Editing a minibinder against a flavodoxin domain-containing protein

The site on this flavodoxin domain-containing protein posed a mixed chemical problem. Methionines, leucines and aromatic rings offered nonpolar surface to bury, but they lay among charged side chains and loop backbone groups, which need polar partners once water is displaced.

Target sequence: MSKKIAVIYKTKYGSTKKYAGWIALKLDADLYEISDIRSKHLDEYETIIFGGGIYKGKINGLNFIDQNYNKIKDKNIYIFSVGMESISENRKESLIKNNFKNIEEKNVGFYNFKGGLDYSSLSFIDKIMMKALKSMIDKKTKSDLTEDDKVVLRGFEEKIDLTDKKSIKELIDKISVYKSANDN

Starting binder, 71 residues: GPLSPEELVDALADAAEAGDDERVAEVTALIGANPDAIEELAFEVSFPVPASSFGDEDLPPEVRDLIERMR

Predicted structure:
């Protein structure tokens, strides 16, 4: 593999790190936690893949890519988010609007992966927010519960891991086709 | 004026940080009355599996080995 690929991740919780590792293994890419890479290091990569967990409507660490976007916009840029909730098209638009200031959506690949939930390991503030969400779900009738609601309720009783290595396949395939075409 | 869904969720987090249980209850009720705010709260707490489940020891072996080689 002569073309350089970087996978950069920022995670509050470990699921983003897991996806970043799987992607880096499949692509024979260099792997960085965001604190270990500087903007100057981006110059040597033709493909930059960034992943962050969703927290408070933000993709953790995405500012690093956004602030450097004008310098790197001619590279192949892919962004993935990791969260508990399935991302609807409307939610994806909201996430992009709130997180992409300089980044042009049409010029980047954007993917969403599921992580998981474990209430007992959350920070104090996150526990309070999860309890508030639970109180609202508890008011629903059984027929009104969504699959995400059920995951939240289960997360109070057990660790839930929704990570799925197969979820990265579309991203891997997209990059592999592009990389093969440009190598020739 | 009325708070947006995002402002309500921020207010909940702020009240929680302050230890203001009465404000937590008040903001929770306001969120619960607004379907868009409920969805925003759900989105805000959408987390990957916690770090205790995915420390370096708990990563798939191939991922753990890769990360160790990169350090």
């Amino acid at each position: 593999m002569s073309k350089k690929i970087a996978v950069i991740y920022k995670t509050k919780y470990g699921s983003t790190k897991k996806y970043a590792g799987w992607i880096a293994l499949k692509l024979d890419a260099d792997l960085y936690e965001i604190s270990d890479i500087r903007s100057k290091h981006l110059d040597e990569y033709e493909t930059i893949i960034f992943g962050g967990g969703i927290y408070k409507g933000k993709i953790n660490g995405l500012n690093f890519i956004d602030q450097n976007y004008n310098k790197i916009k001619d590279k192949n840029i892919y962004i993935f988010s990791v969260g508990m909730e399935s991302i609807s098209e409307n939610r994806k638009e909201s996430l992009i609007k709130n997180n992409f200031k300089n980044i042009e959506e049409k010029n980047v690949g954007f993917y969403n992966f599921k992580g998981g939930l474990d209430y007992s390991s959350l920070s104090f503030i996150d526990k309070i927010m999860m309890k508030a969400l639970k109180s609202m779900i508890d008011k629903k009738t059984k027929s009104d519960l969504t699959e995400d609601d059920k995951v939240v309720l289960r997360g109070f009783e057990e660790k839930i891991d929704l990570t799925d290595k197969k979820s990265i396949k579309e991203l891997i395939d997209k990059i592999s086709v592009y990389k093969s075409a440009n190598d020739n | 004026g009325p708070l947006s869904p995002e402002e309500l969720v921020d207010a909940l987090a702020d009240a929680a940080e302050a230890g203001d249980d009465e404000r937590v209850a008040e903001v929770t009720a306001l969120i619960g009355a607004n379907p868009d705010a409920i969805e925003e709260l759900a989105f805000e707490v959408s987390f990957p599996v916690p770090a205790s489940s995915f420390g370096d020891e708990d990563l798939p072996p191939e991922v753990r080995d890769l990360i160790e080689r990169m350090r």

In the starting model, the binder's first two helices and part of helix 3 lay against a methionine-rich target helix. The rest of helix 3 ran among the target's loops, while the following binder loop and helix 4 covered the region from target K17 to L31. All structures and binding effects described here came from computation, not experiment. Each variant was made from the best design so far and compared with it, and edits always refer to the binder.

1. With L12K+A16M+E39Q, binding was predicted to be poorer. In binder helix 1, L12 and A16 had rested on target M129 and I128, while the backbone of E39 in helix 3 had hydrogen-bonded to target R91. The variant could not be placed reliably on the target. A charge or extra bulk at the nonpolar patch may have been responsible, but the edits were not separated.

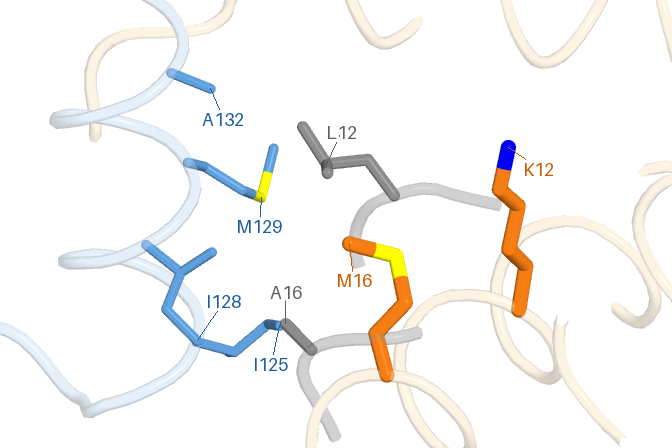
A16M and L12K near target I125, I128, M129 and A132, with old side chains in gray, new ones in orange and target residues in blue. In every panel, a dashed line is a polar contact in that particular model; some don't hold up in repeat predictions, and the text doesn't count them.

2. For E17D+L41F+P50D, expected binding was far weaker than that of the starting design. Binder E17 in helix 1 had touched target I125. In helix 3, L41 had nestled among target M129, A132, L133 and M136, and P50 had met target D118 and S121. No trustworthy pose emerged, so crowding by the larger phenylalanine was only one possible cause.

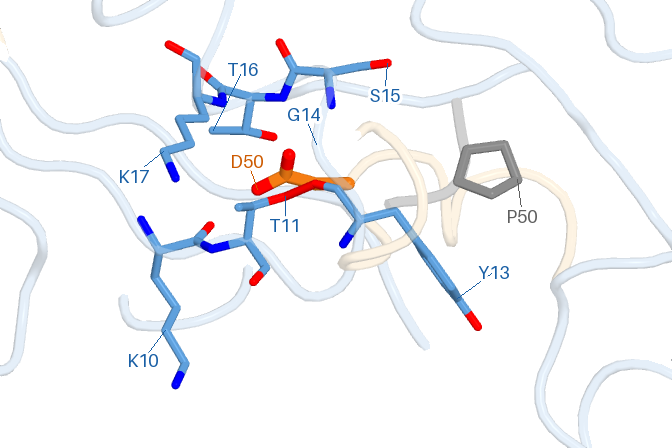
P50D, with the variant overlaid on the earlier pose, near target Y13, G14 and S15.

3. For F54R, the modelled interface bound about as well as before. The phenylalanine, in the binder loop after helix 3, had lain against target G14, K18 and D161, whereas arginine only grazed target Y13 and G14. Binder F43 and I67 also lost some packing. The ring apparently contributed little in this pose, but the edit brought no gain and was not kept.

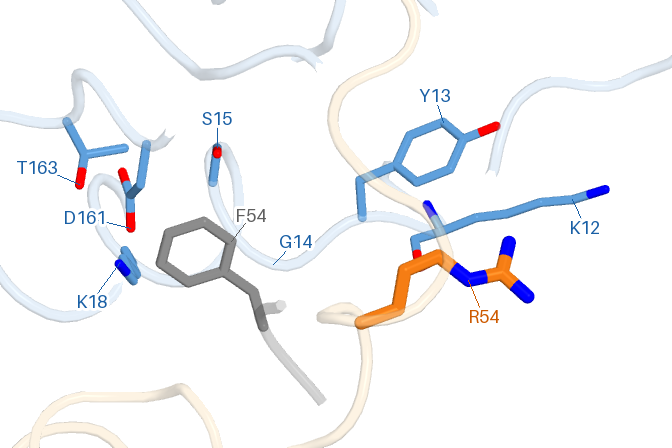
F54R beside target Y13, G14, K18 and D161.

4. The L41E variant showed sharply reduced predicted binding, and its position on the target became uncertain. This single edit removed the leucine that had fitted among target M129, A132, L133 and M136. A carboxylate is costly to strip of water, and these nonpolar neighbours probably offered nothing in return.

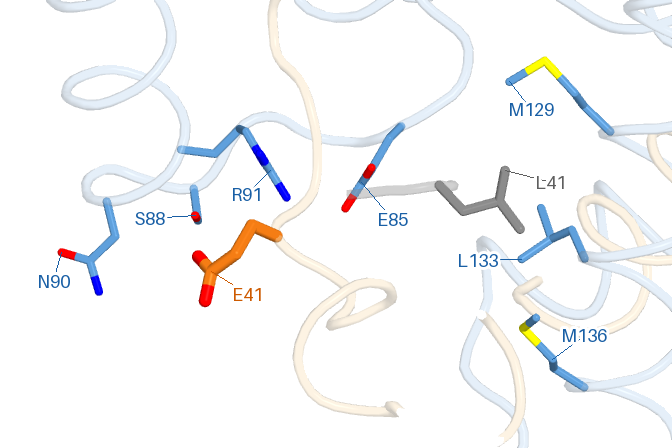
L41E, superimposed on the earlier pose, with target M129, L133 and M136.

5. Once E6D+F54D+L59K was made, predicted binding was poorer. Binder E6 in helix 1 had scarcely reached target N98, while loop residues F54 and L59 had both leaned on target K18, and L59 on target K17 too. The new arrangement was unresolved. Since position 54 had tolerated arginine, loss of the ring seemed an insufficient explanation. Repulsion between binder K59 and the target lysines, or binder D54 and target D161, was plausible.

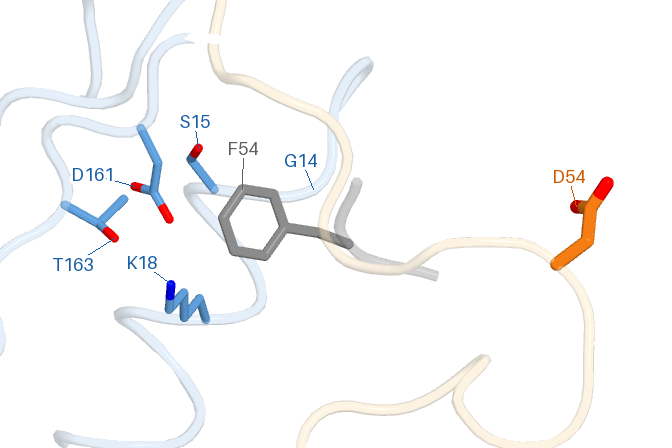
F54D, overlaid on the earlier pose, near target G14, K18 and D161.

6. For G32Y+A42Q+F43R, binding was expected to be much weaker. Binder G32 in helix 2 had just brushed target M136. In helix 3, A42 had contacted target L133, and F43 had contacted target G57, R91 and L95. With no dependable pose, added bulk at the two small residues could not be distinguished from the cost of a positive charge near target R91.

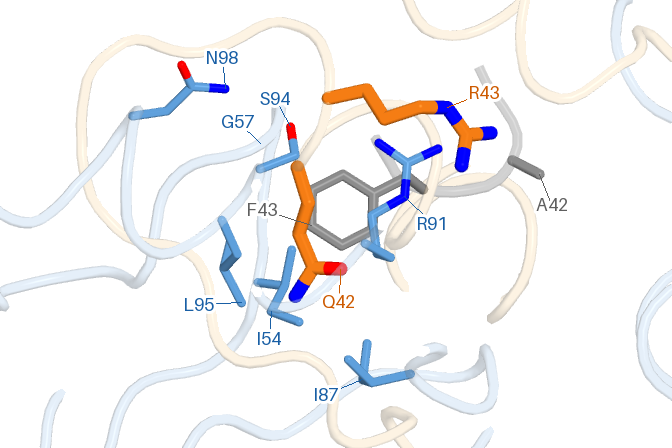
F43R and A42Q, laid onto the earlier pose, with target G57, R91 and L95.

7. For P50A, the computed interface bound better, and this became the best design so far. The helix 3 proline had touched target D118 and S121. Alanine instead sat against target V82, G83 and G115 and made a backbone hydrogen bond to target S15. Binder S46 gained a backbone hydrogen bond with target M84, and binder F47 exchanged target Y55 and L122 for I54 and V82. Proline restricts the backbone and lacks an amide hydrogen, so its removal may have let the whole segment reseat.

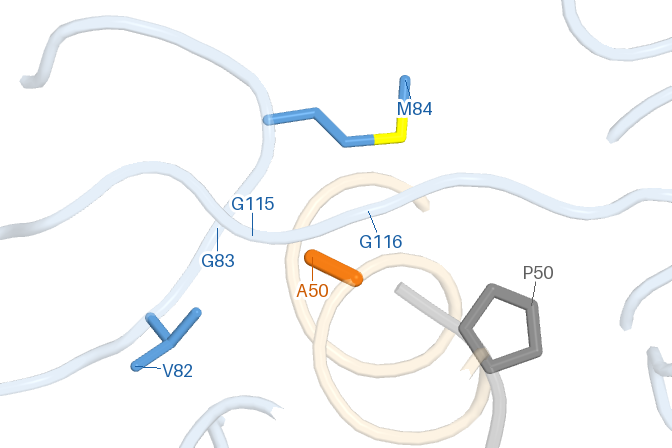
P50A, with the old binder laid onto the new pose, near target V82, G83 and G115.

8. The V49K variant showed reduced binding in the prediction. In the reseated helix 3, valine had been surrounded by target M84, L117, L122 and M130. Lysine only skimmed target Y13, S15 and G116, and binder A50 lost its hold on target S15 and V82. The hydrophobic cluster probably could not accommodate a charge.

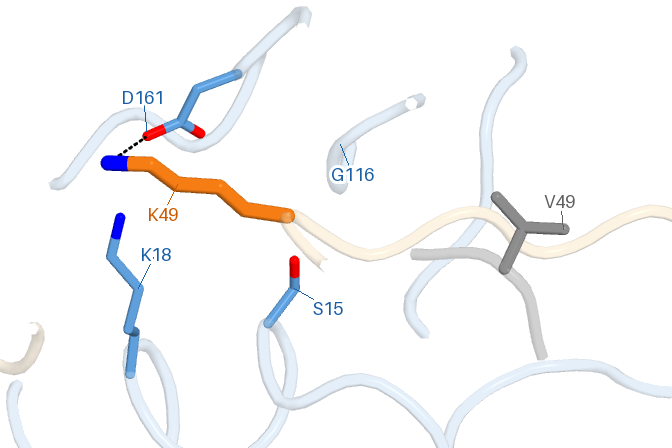
V49K, with the old binder laid onto the new pose, near target S15, K18 and G116.

9. With L59F, binding was predicted to be far poorer. The loop leucine had rested on target K17 and K18, whereas phenylalanine reached target Y9, K17, G21 and L31. Other contacts formed too, but binder A13 left target M129, and binder A50 lost target S15 and V82. These exchanges did not clearly explain so large a drop, although the ring may have shifted the binder's seating.

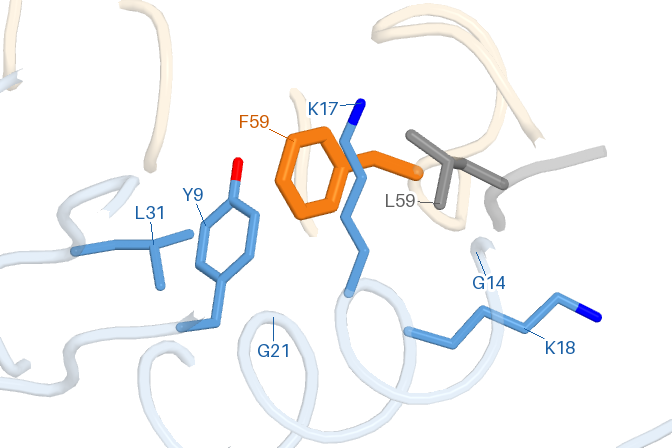
L59F among target Y9, K17, G21 and L31.

10. For G32L, expected binding was far weaker than that of the best design so far. The helix 2 glycine had made only glancing contact with target M136, and the leucine variant had no credible placement. Together with the earlier variant containing G32Y, this suggested that the position had little room for a large side chain.

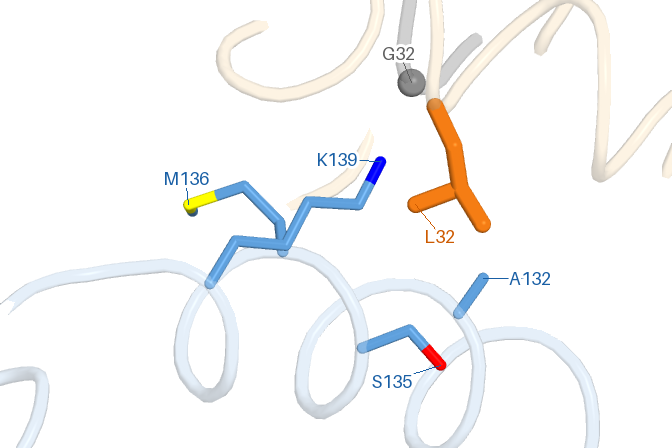
G32L beside target A132, S135, M136 and K139.

11. For E17Y+P48R+A51K, the modelled interface bound far better, and all three edits were carried forward. In helix 3, P48 had touched target Y55, whereas R48 lay against target D126 and M129 and formed a salt bridge with the aspartate. Binder Y17 retained the contact with target I125, and position 51 in helix 3 remained marginal, now near target Y13 and Y55. Binder V45 and A50 gained packing on target L133 and M84, respectively, though some other contacts disappeared. The new charge pair was an attractive explanation, but no variant isolated it.

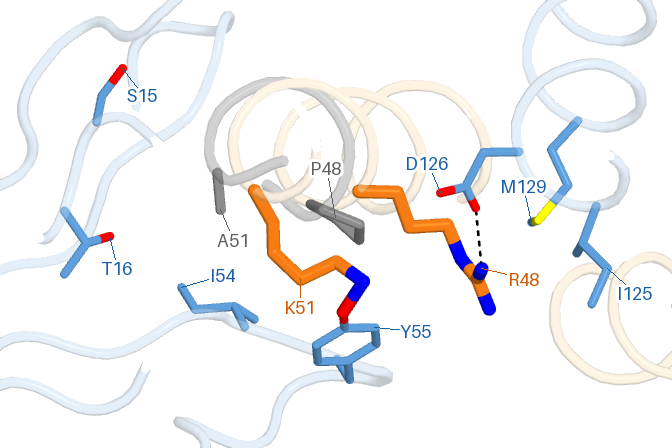
P48R and A51K with target Y55, D126 and M129.

12. The I31E+D58R+L66F variant showed greatly reduced predicted binding. Binder I31 in helix 2 had covered target M136, loop residue D58 had lain at the fringe of target K18 and K159, and L66 in helix 4 had met target L25 and L31. The variant's pose was unreliable. A charge against methionine, an arginine near lysines and a bulkier helix 4 were all possible liabilities.

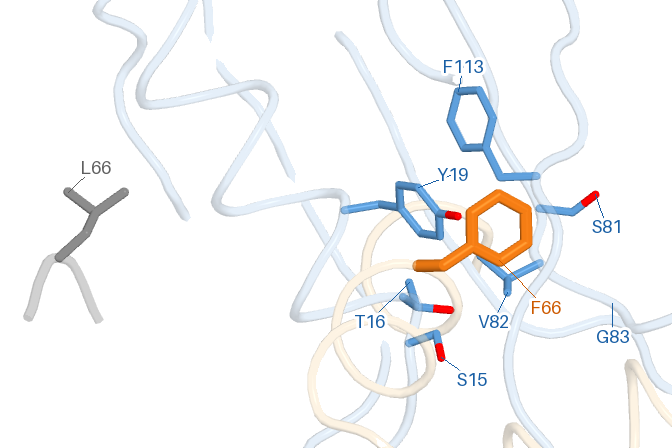
L66F, with the variant superimposed on the earlier pose, near target Y19, V82 and F113.

13. With L12I, predicted binding was comparable, and the edit was not adopted. Isoleucine in helix 1 contacted target M129 just as leucine had. That methionine seemed to accept either branching pattern in a nonpolar partner of the same size.

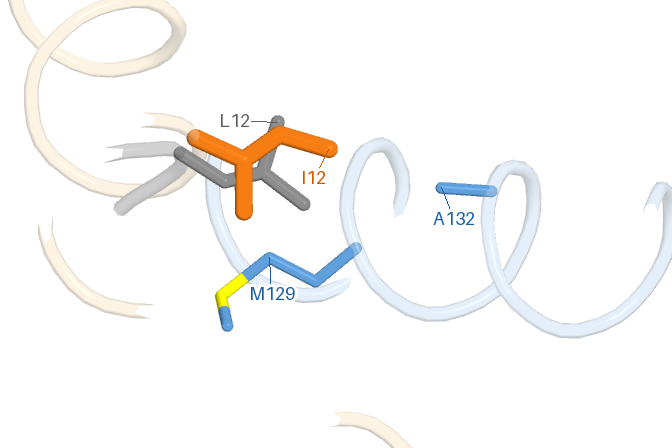
L12I beside target M129 and A132.

14. For M70D, binding was expected to be on par with the best design so far. Methionine near the end of binder helix 4 had touched target L31 and Y32. Aspartate hardly reached target L31, while binder R48 picked up target Y55. The terminal contact appeared dispensable, perhaps because a charge there could stay in water. The design retained M70.

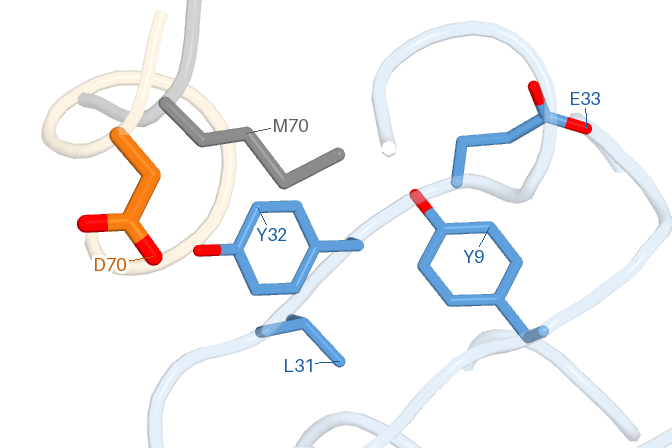
M70D near target Y9, L31, Y32 and E33.

15. For K51A, the computed interface bound better, and this return to the original residue was kept. Lysine had only grazed target Y13 and Y55. Alanine settled against target Y55, as did binder R48, although binder F43 lost target L95. A methyl group probably let helix 3 approach the ring more closely. The result also suggested that the gain in variant 11 had come from E17Y, P48R or both.

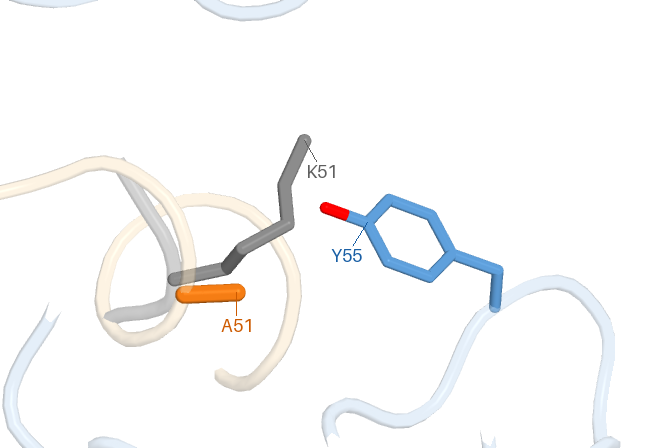
K51A beside target Y55.

16. The Y17L+S53L+F54Y variant showed much reduced predicted binding. Binder L17 still touched target I125, but the binder loop changed considerably. S53 and F54 had both made backbone hydrogen bonds with target G14, and S53 had also bonded to the backbone of target D118. Those bonds vanished as L53 moved against target G116 and K159 and Y54 hydrogen-bonded to target D161. Binder S52 and E62 also lost hydrogen bonds to target D126 and W22. Disruption of this polar network was a likely cause, though no single edit could be blamed.

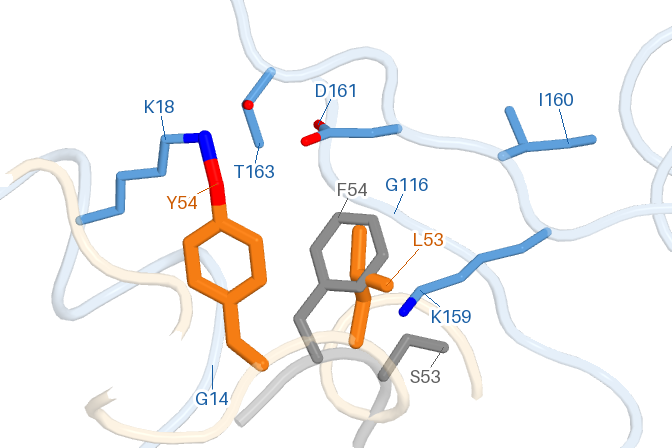
F54Y and S53L among target G14, G116, K159 and D161.

The best design overall was variant 15, which differed from the start by E17Y+P48R+P50A. Its interface was modelled with confidence, and it was predicted to bind far better than the starting design.

Final sequence: GPLSPEELVDALADAAYAGDDERVAEVTALIGANPDAIEELAFEVSFRVAASSFGDEDLPPEVRDLIERMR

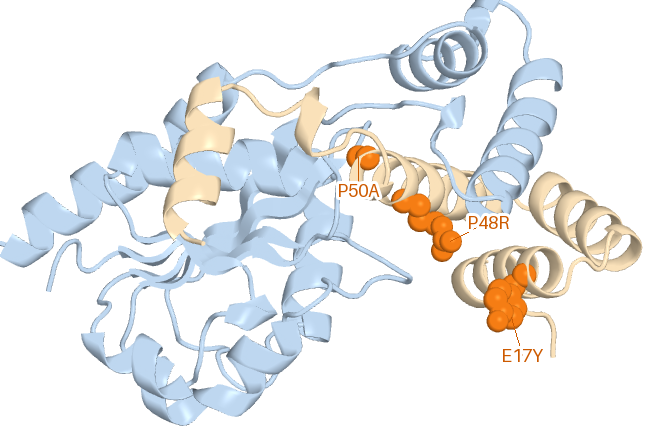
The final complex, with the target in pale blue, the binder in pale orange and the side chains changed by E17Y+P48R+P50A as orange spheres.

The predictions favored a binder with nonpolar side chains against the target's I125 to M136 helix, most clearly L41, alongside I31, V45 and leucine or isoleucine at 12. Among the target's loops, they favored a hydrophobic residue at binder position 49 and small alanines at 50 and 51, with F43 and F47 supplying aromatic packing. Binder R48 paired with target D126, though its benefit was never separated from that of binder Y17. Binder S46, S53 and F54 supplied hydrogen bonds to the target's backbone, and leucine was preferred to phenylalanine at 59.

The predictions argued against burying charge at binder positions 41 and 49, adding bulk at 32 and 59, keeping proline at 50 or placing lysine at 51. Less directly, they warned against disturbing the binder loop at 53 and 54 once its hydrogen bonds had formed.